User: The target is an antibiotic biosynthesis monooxygenase from Rhodospirillales: MFVIVAEFLIKPEKIADFHKVIGKQAEASVAEEAGCLQFDVVQSEENPAAFILYEVYANAAAFDEDHITIPRFEKFLAEANTMVAEDPLVRRMTRIFANAE

The starting binder is an antibody Fv: VH: DVQLQESGPSLVKPSQTLSLTCSVTGDSIIGKFWSWIRKFPGNRLEYMGFVLFGDITYYNPSLKSRISITRDTSKNQYYLDLNSVTTEDTATYYCANYPLDYWGQGTLVTVSA VL: DIVLTQSPATLSVTPGNSVSLSCRASQSVDNYLHWYQQKSHESPRLLIKYATTLESGIPSRFSGSGSGTDFTLSINSVETEDFGMYFCQQSDKGPKTFGGGTKLEIK

Here is the predicted structure of the unmutated complex.
Amino acid sequence: MFVIVAEFLIKPEKIADFHKVIGKQAEASVAEEAGCLQFDVVQSEENPAAFILYEVYANAAAFDEDHITIPRFEKFLAEANTMVAEDPLVRRMTRIFANAE
Amino acid sequence: DVQLQESGPSLVKPSQTLSLTCSVTGDSIIGKFWSWIRKFPGNRLEYMGFVLFGDITYYNPSLKSRISITRDTSKNQYYLDLNSVTTEDTATYYCANYPLDYWGQGTLVTVSA
Amino acid sequence: DIVLTQSPATLSVTPGNSVSLSCRASQSVDNYLHWYQQKSHESPRLLIKYATTLESGIPSRFSGSGSGTDFTLSINSVETEDFGMYFCQQSDKGPKTFGGGTKLEIK
Repeated sequence: MFVIVAEFLIKPEKIADFHKVIGKQAEASVAEEAGCLQFDVVQSEENPAAFILYEVYANAAAFDEDHITIPRFEKFLAEANTMVAEDPLVRRMTRIFANAE
Repeated sequence: DVQLQESGPSLVKPSQTLSLTCSVTGDSIIGKFWSWIRKFPGNRLEYMGFVLFGDITYYNPSLKSRISITRDTSKNQYYLDLNSVTTEDTATYYCANYPLDYWGQGTLVTVSA
Repeated sequence: DIVLTQSPATLSVTPGNSVSLSCRASQSVDNYLHWYQQKSHESPRLLIKYATTLESGIPSRFSGSGSGTDFTLSINSVETEDFGMYFCQQSDKGPKTFGGGTKLEIK
């Protein structure tokens, strides 16, 4: 399983707006993209402006060739750009263990 | 208001790396897709790839083993490296944003011995 | 890859007449189809985005129609400044691709 971990720092006045935007992106990504298997969003308890996205894909191509090339992603990017306090960090990972659900 | 300008060599030898710079003014490169496109002799256009925030990149599968697109947000620039060029890579290279509404002027790169 | 087939390859027209340019996609691209003009020694210029939306600053004699696989760029009363190359481009799936172009030339 291919994993993206994205770290966002959001402008304090945009936190509520970001909740809405990222929630919509997360739900639609799993619902509409066969290769997007999981999309979790967590908010730091110590810093409410800090978010981590945990995204699980069937393979790297599901992210590199599908997720980031679709129109819904472009819309998300345009909205998120008005909300971020700095350039997000994005890490590429392999999930080496997961518990059965 | 947004302006893009390509820069780099106009002549590259076969087997070398073609390296181009796109300088962007009037907007920050962080918030948009920043693309490279090329036009071959005979008017065929090819979308090469993009870079965006978090250094997320997309590469046309036809070029994936040879292409690298990077950015430097402190200089508001992004870059194209195309490895192992041949004469078939002779083209006019454009930088552009997405949805391709702002284009640079284009730069002709000739690959010749 | 989605193949965009433009026809005709060359279209000769007398200024003042109207023309239609065709772009056909190998599979549906919904409305994610865009039209560009490129005159000699210039960069491509976006005319129509999302099949039908006229880009700001583009003359109203340009219009776009279609969805799915069949798209048309129409130019009402062609002016001498309209001669050049016209490309369609899709942004729906996979690598973004361009059509082979239609050359609009004076008859």

What is the site like?

Model: It spans helical target residues, including F63, I68, T69, P71, F73, E74, L77 and N81, strand residues such as F8 and V90, and the V84 to P88 loop. The heavy chain (HC) supplies most contacts, largely hydrophobic, with a salt bridge from HC R71 to target D87. On the light chain (LC), Y32 rests on target P71. Numbering is sequential along each chain. All structures and binding effects here are inferred by computation rather than observed.

User: Each candidate is compared with the parent sequence, the best design so far. What does HC P99K do?

Model: It is predicted to be deleterious. In CDR-H3, proline makes no steady target contact, while lysine packs against target E74. Despite the opposite charges, no salt bridge appears, and losing proline's rigidity may cost more than the contact returns.

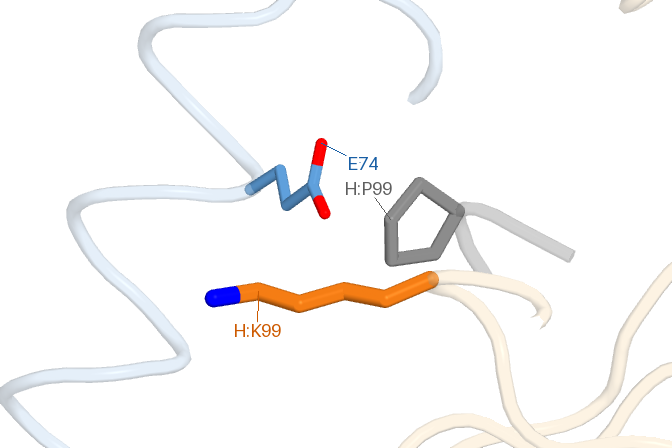
HC P99K is shown near target E74, with the old side chain gray, the new one orange and target residues blue. Here and below, any dashes link polar atoms that lie close in one sampled model; the text goes by what most predictions agree on, which may be fewer bonds.

User: What about HC F33L+L52M+G54N?

Model: The prediction is deleterious. In CDR-H1, position 33 keeps target L77 but loses F73. In CDR-H2, position 52 trades target L77 for F73, and N54 packs on target L89 and V90, hydrogen bonding to the V90 backbone. Other contacts form too, but HC F53 leaves target F8, and HC I56 leaves target F63 and I68. Those hydrophobic losses may outweigh the gains.

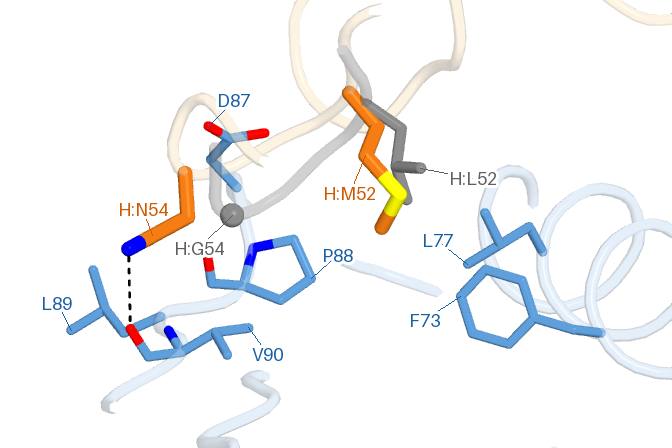
HC G54N and L52M appear with target F73, L77, D87, P88, L89 and V90.

User: And HC K32G?

Model: This mutation is predicted to be beneficial, and the candidate becomes the parent sequence. The CDR-H1 lysine has no steady target contact, and glycine only grazes target L77 and N81. Direct contacts explain little, but removing a long, charged side chain may let the loop settle against the helix.

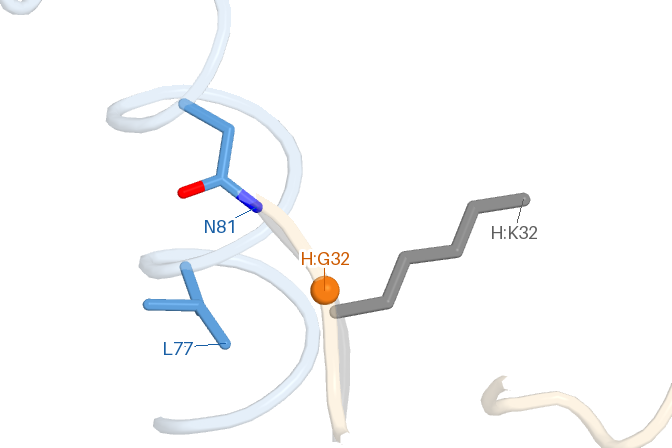
HC K32G is shown beside target L77 and N81.

User: How does HC G31T+G32H+Y58A fare?

Model: It is predicted to be deleterious. T31 packs on target N81 and forms a backbone hydrogen bond to it, while H32 just brushes that residue. In CDR-H2, Y58 gives up its packing on target T69, and alanine meets I68 instead. Losing the broad ring could be the cost, though no mutation is isolated.

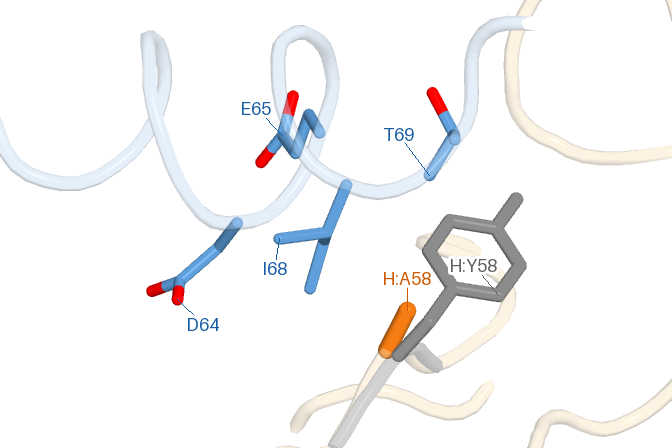
HC Y58A appears with target D64, E65, I68 and T69.

User: What happens with HC F33M+F53Q and LC G94L?

Model: A strongly deleterious effect is predicted. With no reliable pose, the new contacts are unknown. In the parent sequence, HC F33 covers target F73, E74 and L77, HC F53 covers target F8, L77, N81 and P88, and LC G94 has no steady partner. Polar glutamine plausibly suits the mostly hydrophobic surroundings of HC 53 poorly.

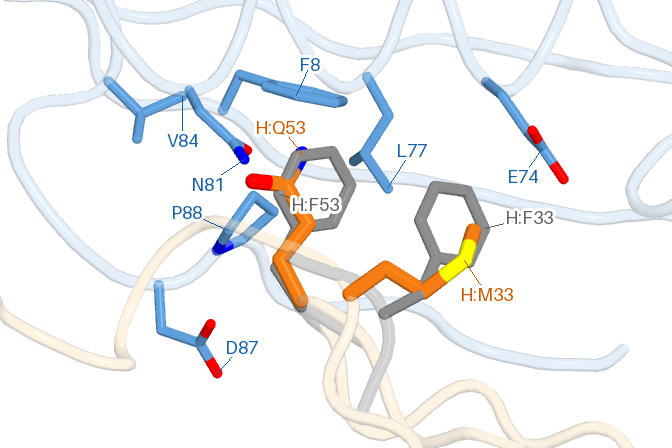
HC F53Q and F33M are shown with target F8, E74, L77, N81, V84, D87 and P88.

User: And HC G32L+L52K+F53N?

Model: This candidate is predicted to be strongly deleterious too, and cannot be placed confidently. It adds bulk at 32, puts a charge where L52 meets target F73 and L77, and replaces the F53 ring with a small amide. Polar groups would probably be costly to bury on this patch.

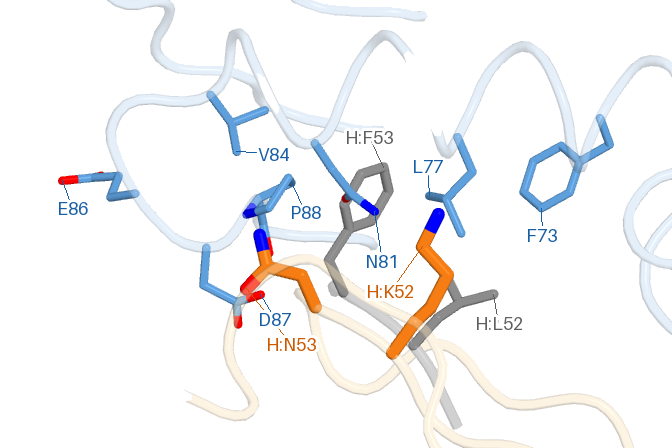
HC F53N and L52K, with the variant laid onto the earlier design's pose, appear near target F73, L77, N81, V84, E86, D87 and P88.

User: What does HC P99S do?

Model: It is predicted to be deleterious. Serine makes only glancing contact with target E74, where proline has no steady contact. As with lysine, a looser CDR-H3 may be the price in this setting.

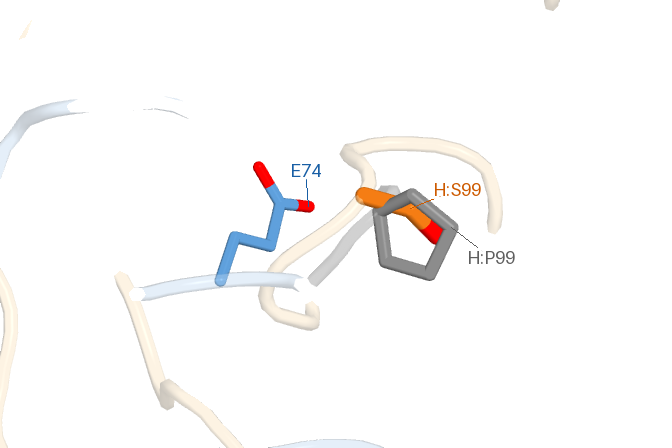
HC P99S is shown near target E74.

User: How about HC F33Y?

Model: The effect is predicted to be neutral, so the parent sequence stays. Tyrosine preserves the packing on target F73, E74 and L77 and adds a hydrogen bond to the target I68 backbone. That bond may merely repay the cost of taking the hydroxyl out of water.

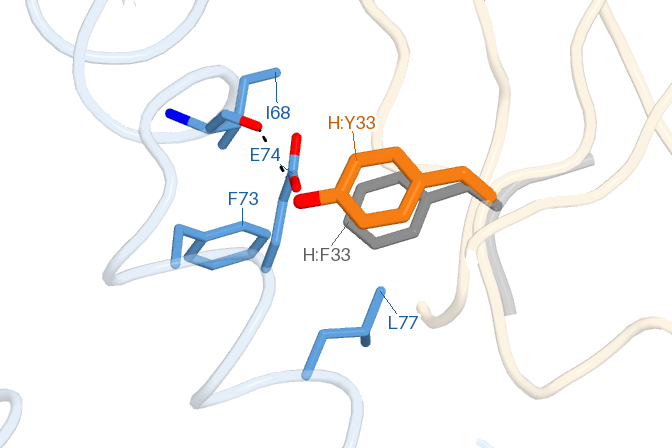
HC F33Y appears with target I68, F73, E74 and L77.

User: What about HC I30L+G54N+Y58F?

Model: Together they are predicted to be strongly deleterious, and the pose becomes uncertain. In the parent sequence, I30 packs on target D87, G54 makes a backbone hydrogen bond to it, and Y58 lies on target T69. Both candidates carrying G54N lose ground, hinting that this turn prefers glycine, but neither tests it alone.

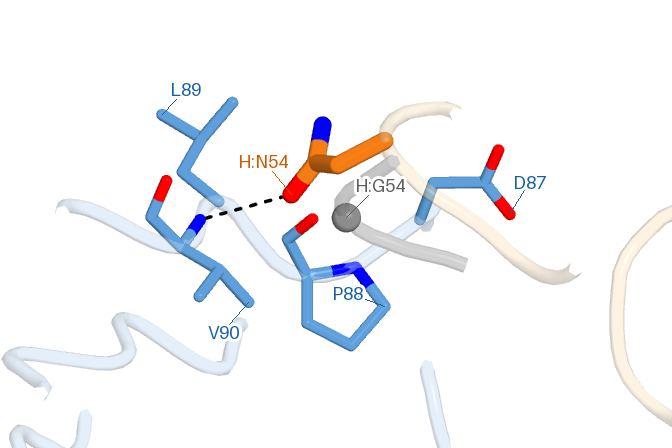
HC G54N is shown with target D87, P88, L89 and V90.

User: And HC Y58R with LC Y32Q+S91E?

Model: The predicted effect is strongly deleterious, with no dependable pose. HC Y58 and LC Y32 lose the rings that rest on target T69 and P71. LC S91, which skims target T69, P71 and E74, becomes acidic. Lost packing and repulsion from target E74 are both possible causes.

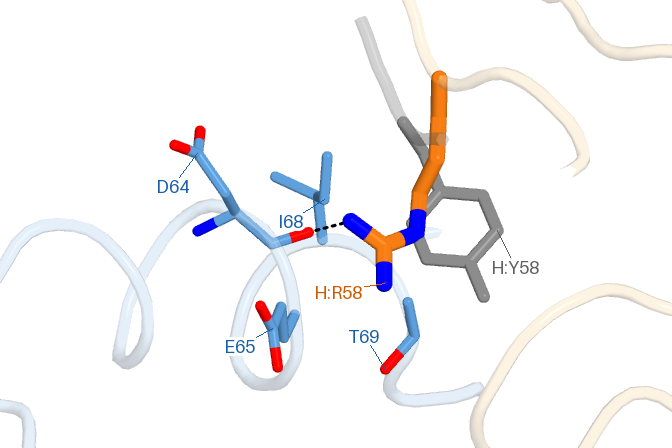
HC Y58R appears with target D64, E65, I68 and T69.

User: What does HC G32P do?

Model: It is predicted to be neutral and is not kept. Glycine lightly touches target L77 and N81, and proline only N81. Since rigid proline does about as well, the earlier gain probably owes more to removing lysine than to glycine's flexibility.

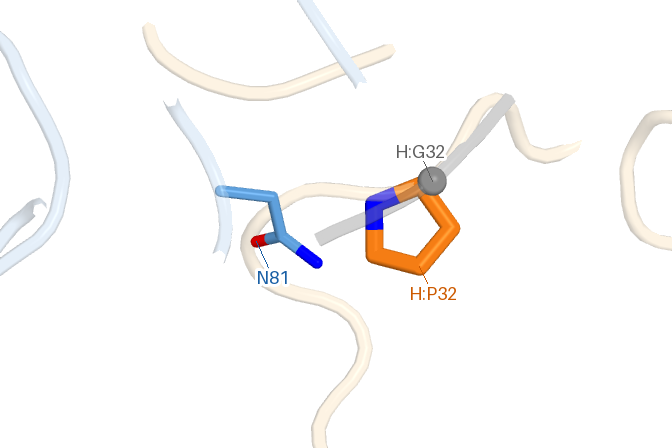
HC G32P is shown beside target N81.

User: How does HC I56V+Y98F with LC G94A fare?

Model: This set is predicted to be beneficial and becomes the parent sequence. HC V56 retains the packing on target F63, I68 and V90. HC 98 loses its hydrogen bond and packing with target E74, leaving no steady contact, while LC A94 in CDR-L3 gains packing on target T69. That small added contact may help, but the credit cannot be divided.

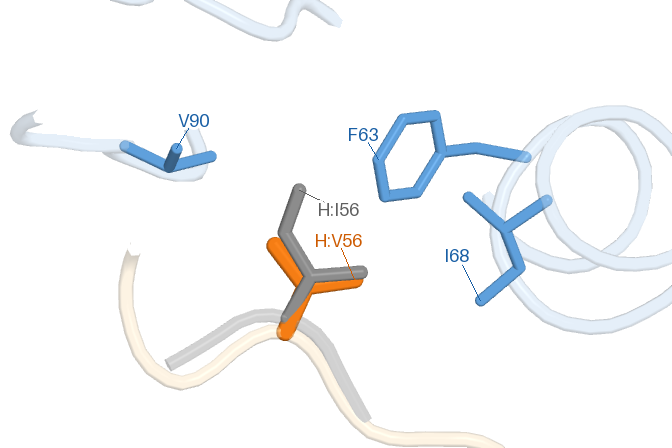
HC I56V appears with target F63, I68 and V90.

User: What about HC F33L+G54I+Y58G?

Model: It is predicted to be strongly deleterious, and no trustworthy pose emerges. The rings facing target F73, E74, L77 and T69 are gone, and a branched side chain replaces the glycine whose backbone bonds to target D87. Lost packing or a crowded CDR-H2 turn could be responsible.

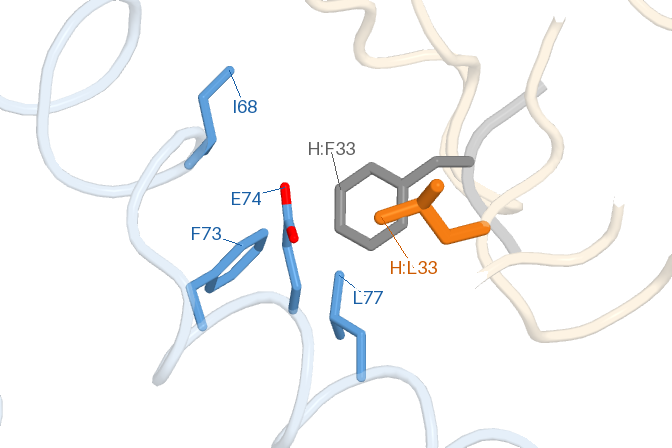
HC F33L is shown with target I68, F73, E74 and L77.

User: And HC F33G+V56L+P99S?

Model: The combination is predicted to be beneficial and is carried forward. G33 only grazes target L77, and L56 holds target F63 and V90 but releases I68. S99 now packs against target E74 and hydrogen bonds to it. Elsewhere, HC G32 gains a backbone hydrogen bond to target N81, HC I30 reaches target E86 and HC F50 reaches target T69, while HC G54 loses its bond to target D87.

P99S alone is predicted to be deleterious in an earlier parent sequence, so context seems to matter. Removing the F33 ring may let neighboring loops close in, though no candidate isolates this.

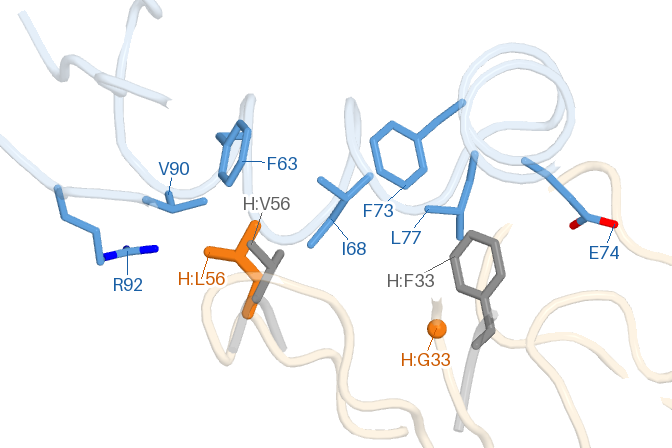
HC V56L and F33G appear with target F63, I68, F73, E74, L77, V90 and R92.

User: What happens with HC G32N+L52Y and LC Y50F?

Model: They are predicted to be strongly deleterious. HC N32 loses the backbone hydrogen bond to target N81, HC Y52 shifts from target F73 to L77, and LC F50 drops a faint contact with target K75. HC F53 and F98 also leave target F73, and HC F50 leaves target T69. The larger side chains may disrupt the fit around target F73.

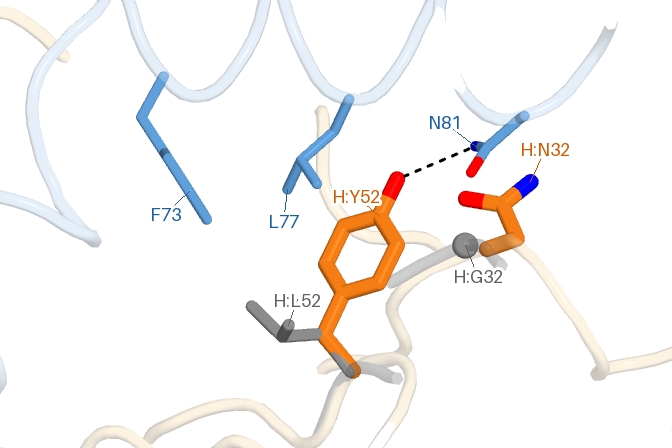
HC L52Y and G32N are shown with target F73, L77 and N81.

User: Which design is best overall?

Model: It carries HC K32G+F33G+I56L+Y98F+P99S and LC G94A, and is predicted to be far better than the start, with a confidently modelled interface: VH: DVQLQESGPSLVKPSQTLSLTCSVTGDSIIGGGWSWIRKFPGNRLEYMGFVLFGDLTYYNPSLKSRISITRDTSKNQYYLDLNSVTTEDTATYYCANFSLDYWGQGTLVTVSA VL: DIVLTQSPATLSVTPGNSVSLSCRASQSVDNYLHWYQQKSHESPRLLIKYATTLESGIPSRFSGSGSGTDFTLSINSVETEDFGMYFCQQSDKAPKTFGGGTKLEIK

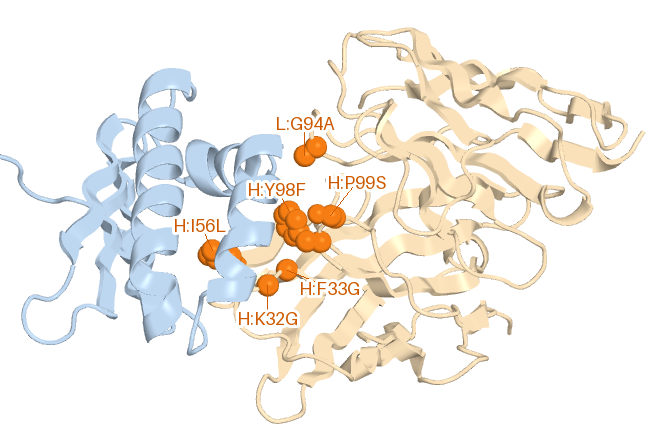
The whole final complex shows the target in pale blue, the binder in pale orange and side chains differing from the start as orange spheres.

User: What does this target want from a binder?

Model: The predictions favor a hydrophobic center. HC F53 spans target F8, F73, L77, P88 and V90, HC L52 meets target F73, and HC F98 now covers target F73, E74 and L77. An aliphatic side chain at HC 56 suits target F63 and V90. The rings of HC F50, HC Y58 and LC Y32, with the small LC A94, cover target I68, T69 and P71.

Polar partners complete the site. HC S99 hydrogen bonds to target E74, LC K96 forms a salt bridge with it, and HC R71 pairs with target D87, beside the packing of HC I30. Glycine or proline suits HC 32, and glycine at HC 33 works alongside L56 and S99.

The predictions argue against lysine at HC 32 and against replacing HC P99 on its own. Less certainly, because these mutations come only in groups, they disfavor polar or bulkier residues at HC 52, polar ones at HC 53, side chains at HC 54, and removing the rings at HC 58 or LC 32.